Engineer: This site on the DUF86 domain-containing protein from the Rhizobium/Agrobacterium group mixes nonpolar helical surface with glutamates, aspartate and lysines. How does a nanobody cover the greasy parts without stranding those charges away from water?

The target is: MSFDRGRLLDHIEQMEEAAENAIAFVSNSEKIDVIRDIKTQMAVSMALVILGESVAKVLRLNPHIGDDHPEIPWMKIKAMRNLVAHDYFELEFEVVWKTVREDLPQLLAQLRALRHIHAQGE

The starting nanobody is: EVQLVESGGGLVQPGGSLRLSCAASGFYFSSISMSWVRQAPGKGLEWIGRIFVNGNTNYNPSLKSLVTISRDNSKNTLYLQMNSLRAEDTATYYCATVIYNLLSGDATEYWGQGTTVTVSS

Folding the sequences together gives this model.
């Protein structure tokens, strides 16, 4: 395994963990209770920031990965991170909750498949 | 469960003023953007304006001088103030919001049932 491939896999794993954490933070609770809880808002927001930062690192190490894996919305994940990090006080948490509940499970599956492909040297 | 219920419609004379209300429940009202839309009899939907989480507003340029949108987050209520009403402002007025997914872009629209304003002498 090359040095760059090992670092790439680490960042893909960071994306997976961030997505897993965001999903877990909103699980098993009523929507309104989750959205109103400031601690949960901050925890989910940080997970989304980490997800977007890990995307930036993956793209820097493998600039063609976006073309090779168009099923993963690389640029939208980065845009989401910018929104959360720079416009936090105007953030619509109804939108964040819907994104985590409905988008992230599919993304997590895509990231797991991506990591398996790159772990095999493909 | 999300609900949007408009009220305050009715008959008003030309030149008059009216304030419409939209009561919202089932979501965290202060963390969403809200819009007003109207539909005149036999016409399509016409967007009136939107109020954002921070309280900023954006209006249809053709209506900007006639309407003011405001919100009271403590009452989960959206308002539409209309002034200098004309017969052409006769319409059903709806409050609405769209909650979208940041990655997929999928959207769910929530609409009230509408409140009817008739401008007639």
């Amino acid at each position: 395994m090359s040095f760059d491939r090992g670092r790439l896999l680490d960042h893909i794993e960071q994306m997976e963990e961030a997505a897993e954490n965001a999903i877990a933070f909103v699980s098993n609770s009523e929507k309104i209770d989750v959205i109103r809880d400031i601690k949960t808002q901050m925890a989910v927001s940080m997970a989304l920031v980490i997800l977007g930062e890990s995307v930036a690192k993956v793209l820097r190490l493998n600039p063609h990965i976006g073309d090779d894996h168009p099923e993963i919305p690389w640029m939208k994940i980065k845009a989401m991170r910018n929104l959360v990090a720079h416009d936090y006080f105007e953030l619509e948490f109804e939108v964040v909750w819907k994104t985590v509940r409905e988008d992230l499970p599919q993304l997590l599956a895509q990231l797991r498949a991506l990591r398996h492909i790159h772990a095999q040297g493909e | 469960e999300v609900q949007l219920v408009e009220s305050g419609g009715g008959l008003v004379q030309p030149g008059g003023s009216l304030r419409l209300s939209c009561a919202a429940s089932g979501f965290y009202f202060s963390s969403i953007s809200m819009s007003w839309v109207r539909q005149a009899p036999g016409k399509g939907l016409e967007w009136i304006g939107r109020i954002f989480v921070n309280g900023n507003t954006n209006y249809n340029p053709s209506l900007k001088s006639l309407v003011t949108i405001s919100r009271d987050n403590s009452k989960n209520t959206l308002y539409l103030q209309m002034n200098s009403l004309r017969a052409e402002d006769t319409a059903t007025y709806y409050c609405a919001t769209v909650i979208y997914n940041l990655l997929s872009g999928d959207a769910t629209e929530y609409w009230g049932q509408g409140t009817t304003v008739t401008v007639s002498s």

Analyst: Every structure and outcome here is computed by a model, not measured. Each step is compared with the parent, the best design so far, and its replacements carry forward only if it beats that parent. Numbering is sequential along each chain, not by an antibody scheme.

Engineer: In the binder's CDR1, Ile32 rests on target Glu94 and Ser33 hydrogen-bonds to target Glu92. Would isoleucine 32 to histidine with serine 33 to arginine strengthen the grip?

Analyst: No, the predicted grip is far weaker. No reliable pose emerges, so crowding by the larger side chains is only a guess.

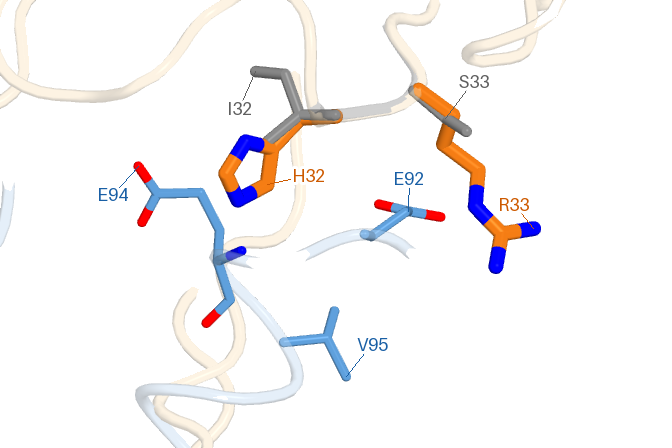
Isoleucine 32 to histidine and serine 33 to arginine are overlaid on the parent's pose, old side chains gray and new ones orange, with target Glu92, Glu94 and Val95 blue. The close-ups each come from a single predicted structure, whose polar contacts are dashed; a bond that most other predictions lack is treated as absent in the text.

Engineer: Binder Tyr100, in CDR3, lies against target Val95. How does tyrosine 100 to aspartate compare with the parent?

Analyst: Its predicted affinity falls far short, and its placement is uncertain. A small charged group probably makes a poor substitute for a ring covering valine.

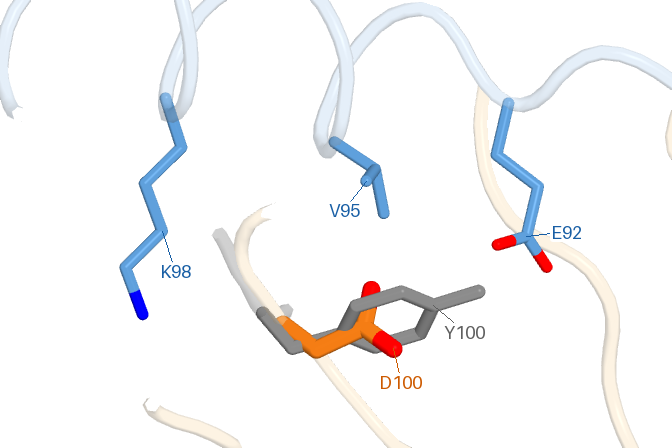
Tyrosine 100 to aspartate, near target Glu92, Val95 and Lys98.

Engineer: Binder Tyr28 touches target Ile32, Ile35 and Arg36, with a backbone hydrogen bond to Glu94. Binder Ser104 hydrogen-bonds to target Asp103. Where does tyrosine 28 to phenylalanine with serine 104 to threonine rank?

Analyst: Far below the parent in modelled binding. Both changes look conservative, and without a trustworthy pose the loss is unexplained.

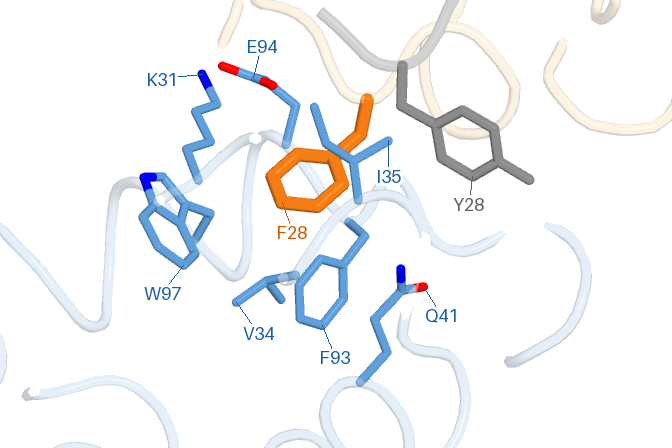
Tyrosine 28 to phenylalanine, near target Ile35, Phe93 and Glu94.

Engineer: Binder Ile99 contacts target Glu94, Val95 and Lys98, while binder Asn101 hydrogen-bonds to target Lys98, Glu102 and Asp103. Does isoleucine 99 to arginine with asparagine 101 to glycine bind better?

Analyst: No, predicted binding is much worse, with no settled pose. Lost packing or lost hydrogen bonds could be responsible.

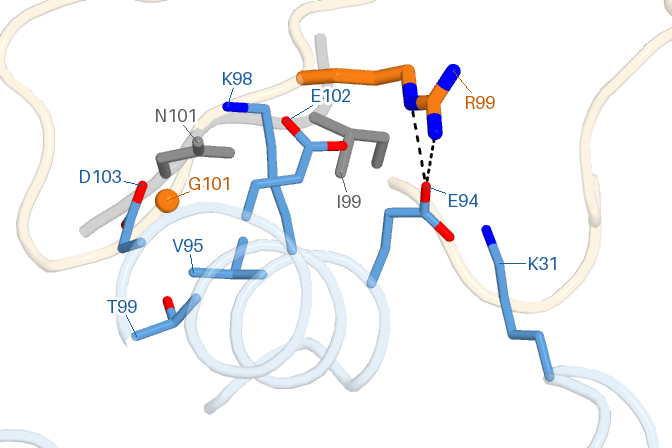
Isoleucine 99 to arginine and asparagine 101 to glycine, near target Glu94, Lys98 and Asp103.

Engineer: In CDR2, Val53 and Asn54 both touch target Glu90, the latter with a backbone hydrogen bond. Would valine 53 to tyrosine with asparagine 54 to isoleucine tighten the hold?

Analyst: No, the computed hold weakens greatly, and the binder cannot be placed with confidence. The tyrosine may be too bulky, but the pair hides each one's share.

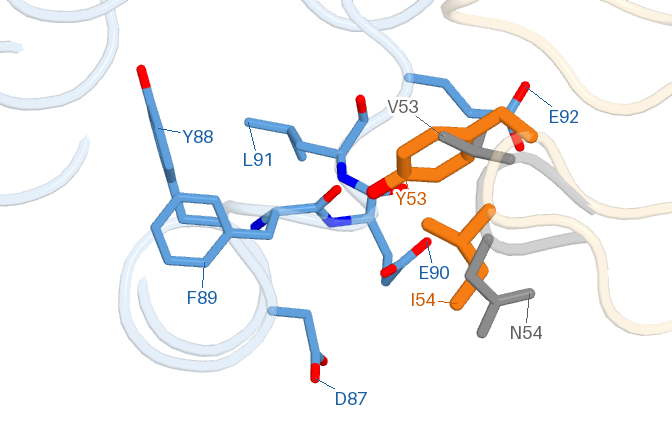
Valine 53 to tyrosine and asparagine 54 to isoleucine, overlaid on the parent's pose near target Phe89, Glu90 and Glu92.

Engineer: Binder Ser31 only grazes target Ile35 and the stretch from Leu91 to Glu94. How does serine 31 to glycine compare?

Analyst: It outperforms the parent in predicted affinity and takes its place. Gly31 hydrogen-bonds backbone to backbone with target Phe93 and Glu94. Binder Tyr28 gains packing on both, plus a hydrogen bond to target Gln41. Removing the side chain probably lets the main chains approach.

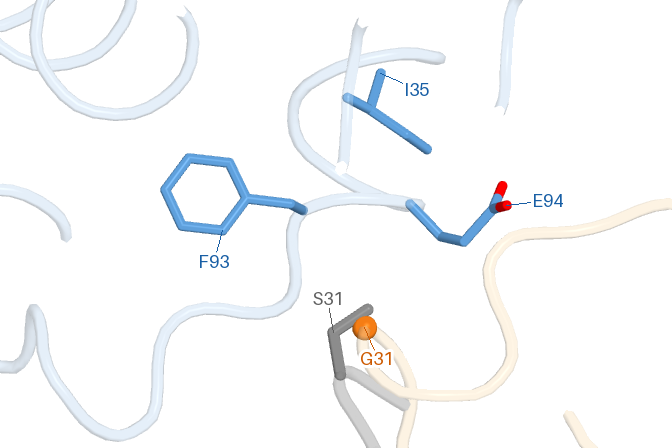
Serine 31 to glycine, near target Ile35, Phe93 and Glu94.

Engineer: Binder Asn101 now lies against target Lys98 and Asp103 and hydrogen-bonds to Glu102 and Asp103. Binder Glu109 has no lasting target contact. How should asparagine 101 to glycine with glutamate 109 to isoleucine rank?

Analyst: Above the parent in predicted binding, so both carry forward. Gly101 hardly meets the target, and Ile109 makes no steady contact. Binder Leu102 gains a backbone hydrogen bond to target Asp103, while binder Phe27 and Tyr28 shed some contacts. Glycine may let CDR3 settle, or removing an acid may help against this acidic site; the contacts cannot decide.

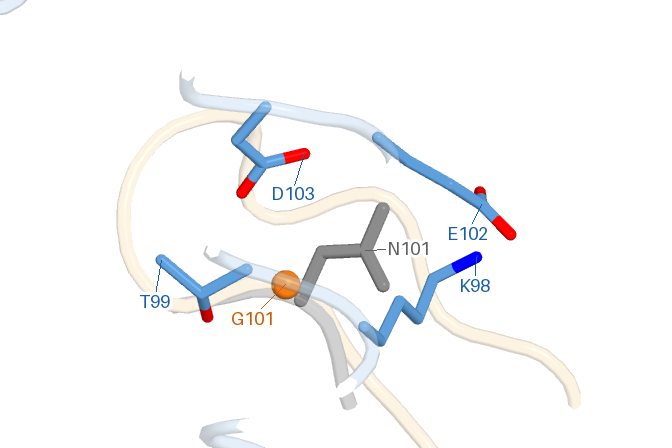
Asparagine 101 to glycine, near target Lys98, Thr99, Glu102 and Asp103.

Engineer: Binder Tyr28 now sits on target Ile35, Phe93 and Glu94, and binder Ser33 still bonds to target Glu92. Would tyrosine 28 to asparagine with serine 33 to arginine strengthen binding?

Analyst: No, it is predicted to weaken sharply, leaving no dependable pose. Losing the ring's packing is plausible, though arginine may contribute.

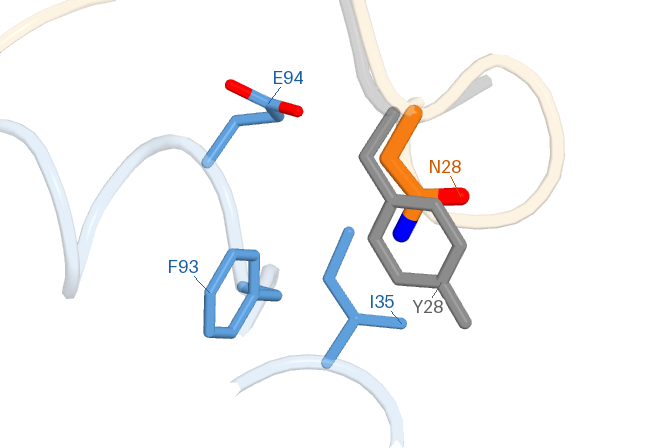
Tyrosine 28 to asparagine, near target Ile35, Phe93 and Glu94.

Engineer: Binder Ile32 touches target Glu92 and Glu94, and binder Ile99 touches target Glu94 and Lys98. How does isoleucine 32 to asparagine with isoleucine 99 to glutamate compare?

Analyst: It falls far short in modelled affinity, with its position unresolved. The isoleucines probably cover the carbon stems of those charged residues, which polar replacements would do poorly.

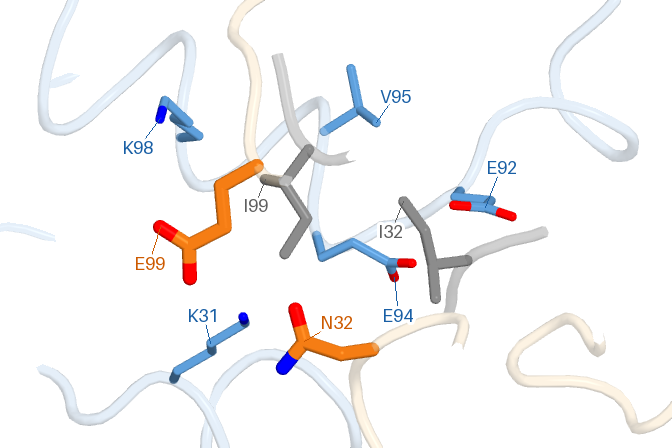
Isoleucine 32 to asparagine and isoleucine 99 to glutamate, near target Glu92, Glu94 and Lys98.

Engineer: Binder Val53 now leans on target Glu92, and binder Tyr100 on target Val95. Where does valine 53 to tryptophan with tyrosine 100 to phenylalanine rank?

Analyst: Far below in predicted binding, without a convincing pose. Both aromatic replacements at 53 accompany large losses, suggesting limited room, but neither comes alone.

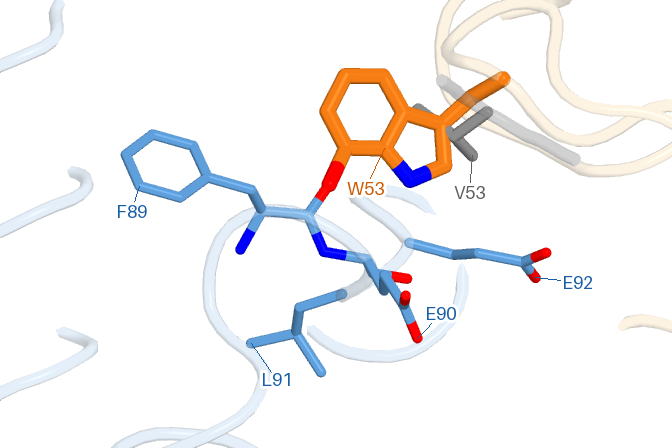
Valine 53 to tryptophan, near target Phe89, Glu90 and Glu92.

Engineer: In this parent, Tyr28 covers target Ile35, Phe93 and Glu94, and binder Ser104 hydrogen-bonds to target Lys76 and Asp103. Does tyrosine 28 to phenylalanine with serine 104 to threonine help here?

Analyst: No, computed binding is far worse. Yet Phe28 keeps those contacts and adds target Lys31, Val34 and Trp97, while binder Thr104 retains the Asp103 bonds and loses the one to Lys76. The contacts do not explain so large a drop.

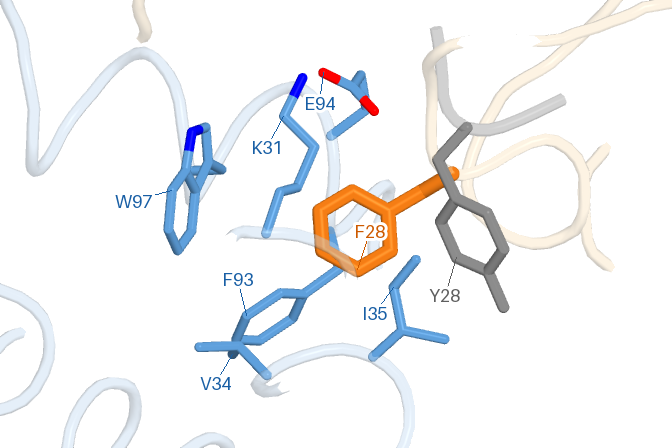
Tyrosine 28 to phenylalanine, near target Lys31, Val34, Ile35 and Trp97.

Engineer: Binder Asn54 now just brushes target Glu90, and binder Thr108 has no consistent partner on the target. Would asparagine 54 to isoleucine with threonine 108 to aspartate strengthen the grip?

Analyst: Yes, the predicted grip strengthens, and this becomes the parent. Ile54 packs against target Glu90, and binder Asp108 forms a salt bridge with target Lys98. Either or both could supply the gain.

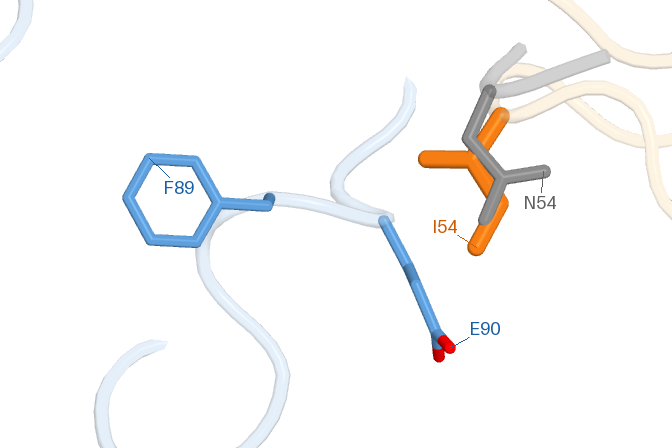
Asparagine 54 to isoleucine, near target Phe89 and Glu90.

Engineer: Binder Ser104 hydrogen-bonds to target Asp103, and binder Gly105 scarcely reaches target Lys76. How does serine 104 to arginine with glycine 105 to glutamate compare?

Analyst: Its expected affinity falls short. Arg104 forms salt bridges with target Glu102 and Asp103, and binder Glu105 with target Lys76, but binder Ile99 comes off target Lys98. The ion pairs may not repay the cost of shedding water and reshaping the loop.

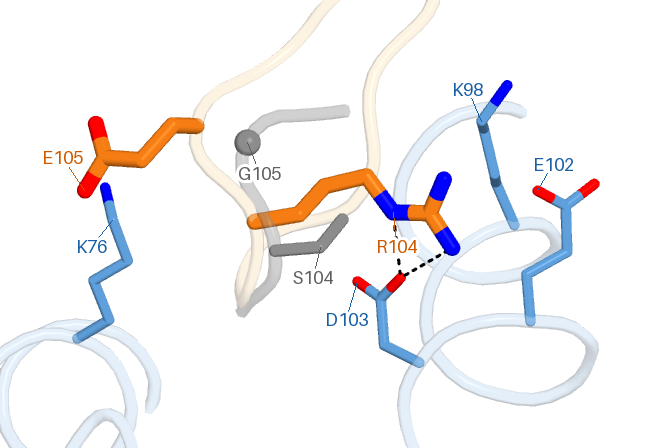
Serine 104 to arginine and glycine 105 to glutamate, near target Lys76, Glu102 and Asp103.

Engineer: Binder Ser33 bonds to target Glu92, and binder Leu103 nestles against target Lys76, Ile77, Met80 and Asp103. How should serine 33 to arginine with leucine 103 to phenylalanine rank?

Analyst: Below the parent in predicted binding. Arg33 gains a salt bridge to target Glu92 as binder Arg50 loses its own. Phe103 reaches target Leu51, Leu104 and Leu107, but binder Leu102 leaves target Leu83. Each replacement may displace a useful neighbour.

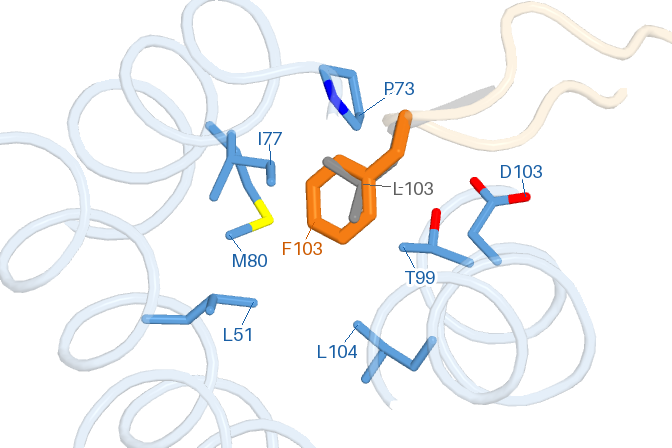
Leucine 103 to phenylalanine, near target Leu51, Ile77, Met80 and Leu104.

Engineer: Binder Gly31 pairs with the backbone of target Phe93 and Glu94, and binder Leu103 sits as before. Does glycine 31 to isoleucine with leucine 103 to phenylalanine bind better?

Analyst: No, modelled binding is much worse, with no credible pose. A branched side chain at 31 probably blocks the close backbone approach, though its effect is not isolated.

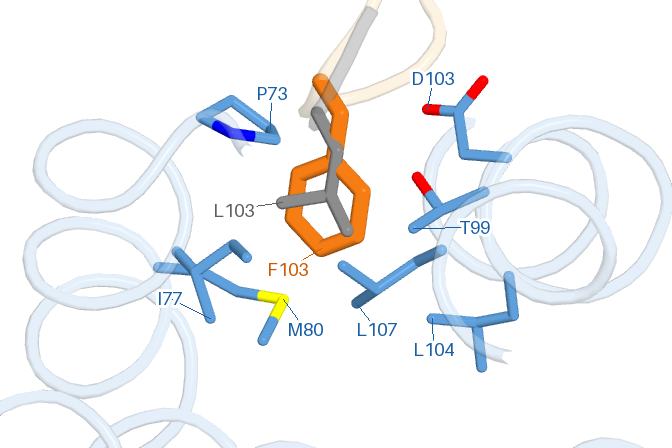
Leucine 103 to phenylalanine, near target Ile77, Met80 and Leu107.

Engineer: Binder Ser104 hydrogen-bonds to target Asp103. Would serine 104 to phenylalanine alone tighten the hold?

Analyst: No, predicted binding stays roughly where it is, so serine remains. The ring lies against target Pro73, Asp103, Gln106, Leu107 and Gln110, and that packing apparently offsets the lost hydrogen bonds.

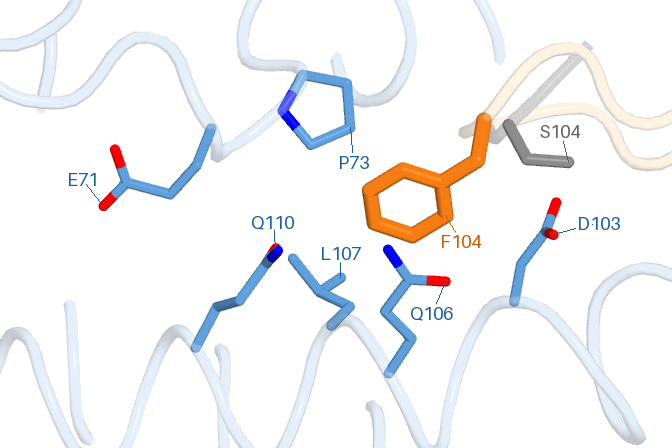
Serine 104 to phenylalanine, near target Pro73, Asp103 and Leu107.

Engineer: Binder Tyr28 still rests on target Ile35, Phe93 and Glu94. How does tyrosine 28 to methionine compare?

Analyst: It falls short in computed affinity. Methionine keeps the same partners and the backbone hydrogen bond, so a rigid, flat ring may simply fit better than a flexible chain.

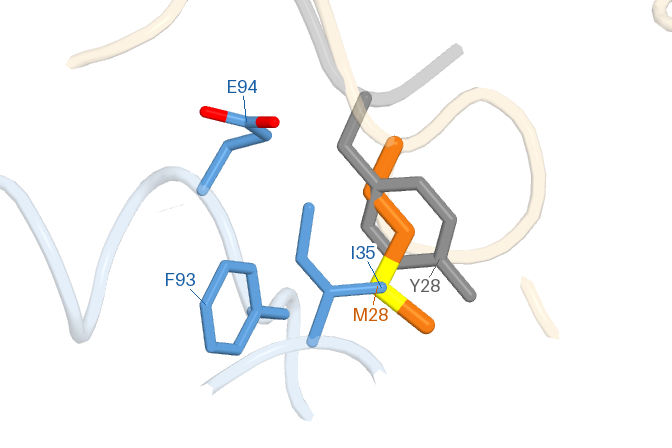
Tyrosine 28 to methionine, near target Ile35, Phe93 and Glu94.

Engineer: Binder Leu102 sits among target Met80, Leu83, Val95 and Thr99, with backbone hydrogen bonds to Thr99 and Asp103. Where does leucine 102 to arginine rank?

Analyst: Far below in predicted binding, with no reliable placement. Burying a charge in that largely nonpolar patch is probably too costly.

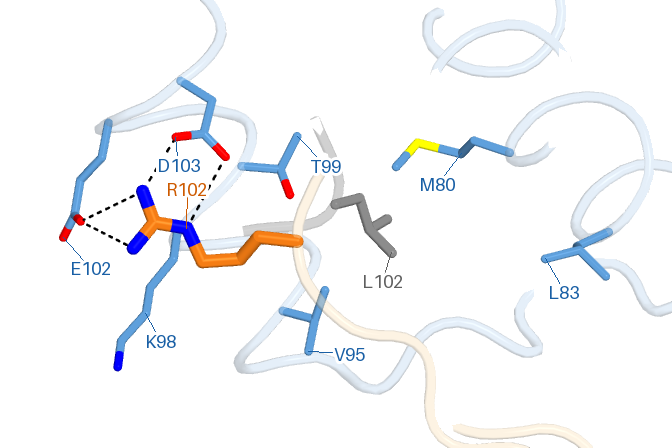
Leucine 102 to arginine, near target Met80, Leu83, Val95 and Thr99.

Engineer: Which design ranks highest overall?

Analyst: The one combining serine 31 to glycine, asparagine 54 to isoleucine, asparagine 101 to glycine, threonine 108 to aspartate and glutamate 109 to isoleucine. Its predicted binding is far better than the start's, and its interface is modelled with confidence.

Its sequence is: EVQLVESGGGLVQPGGSLRLSCAASGFYFSGISMSWVRQAPGKGLEWIGRIFVIGNTNYNPSLKSLVTISRDNSKNTLYLQMNSLRAEDTATYYCATVIYGLLSGDADIYWGQGTTVTVSS

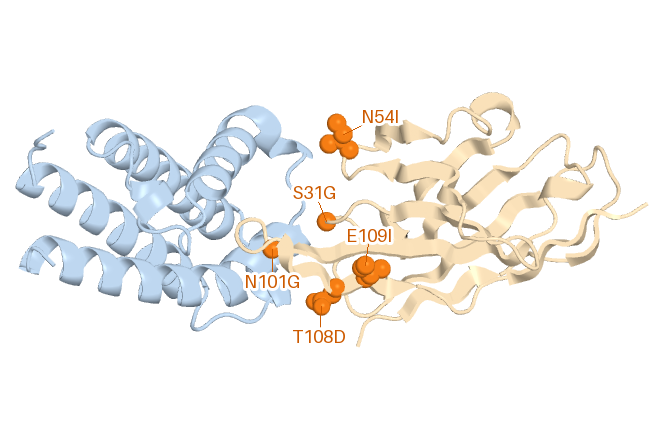
The whole complex, with the target pale blue, the binder pale orange and the side chains that differ from the start as orange spheres.

Engineer: What does this target want from a binder?

Analyst: In CDR3, the predictions favor leucines at 102 and 103 on the nonpolar surface around target Met80, with backbone hydrogen bonds to target Thr99 and Asp103. Binder Ile99 and Tyr100 cover target Glu94, Val95 and Lys98. Position 104 accepts either serine's hydrogen bonds or phenylalanine's packing.

In CDR1, they favor tyrosine at 28 against target Ile35 and Phe93, and glycine at 31 for backbone pairing. Binder Ile32, Ser33, Arg50 and Val53 together surround target Glu92. Binder Ile54 on target Glu90 and binder Asp108 opposite target Lys98 are supported only as a pair, as are binder Gly101 and Ile109.

The predictions argue against aspartate at 100, arginine at 102 and methionine at 28. Paired replacements also cast doubt on bulk at 31 or 53, polar residues at 32, arginine at 33 and charge at 99. Extra salt bridges or longer contact lists do not by themselves improve predicted binding, especially when existing contacts give way.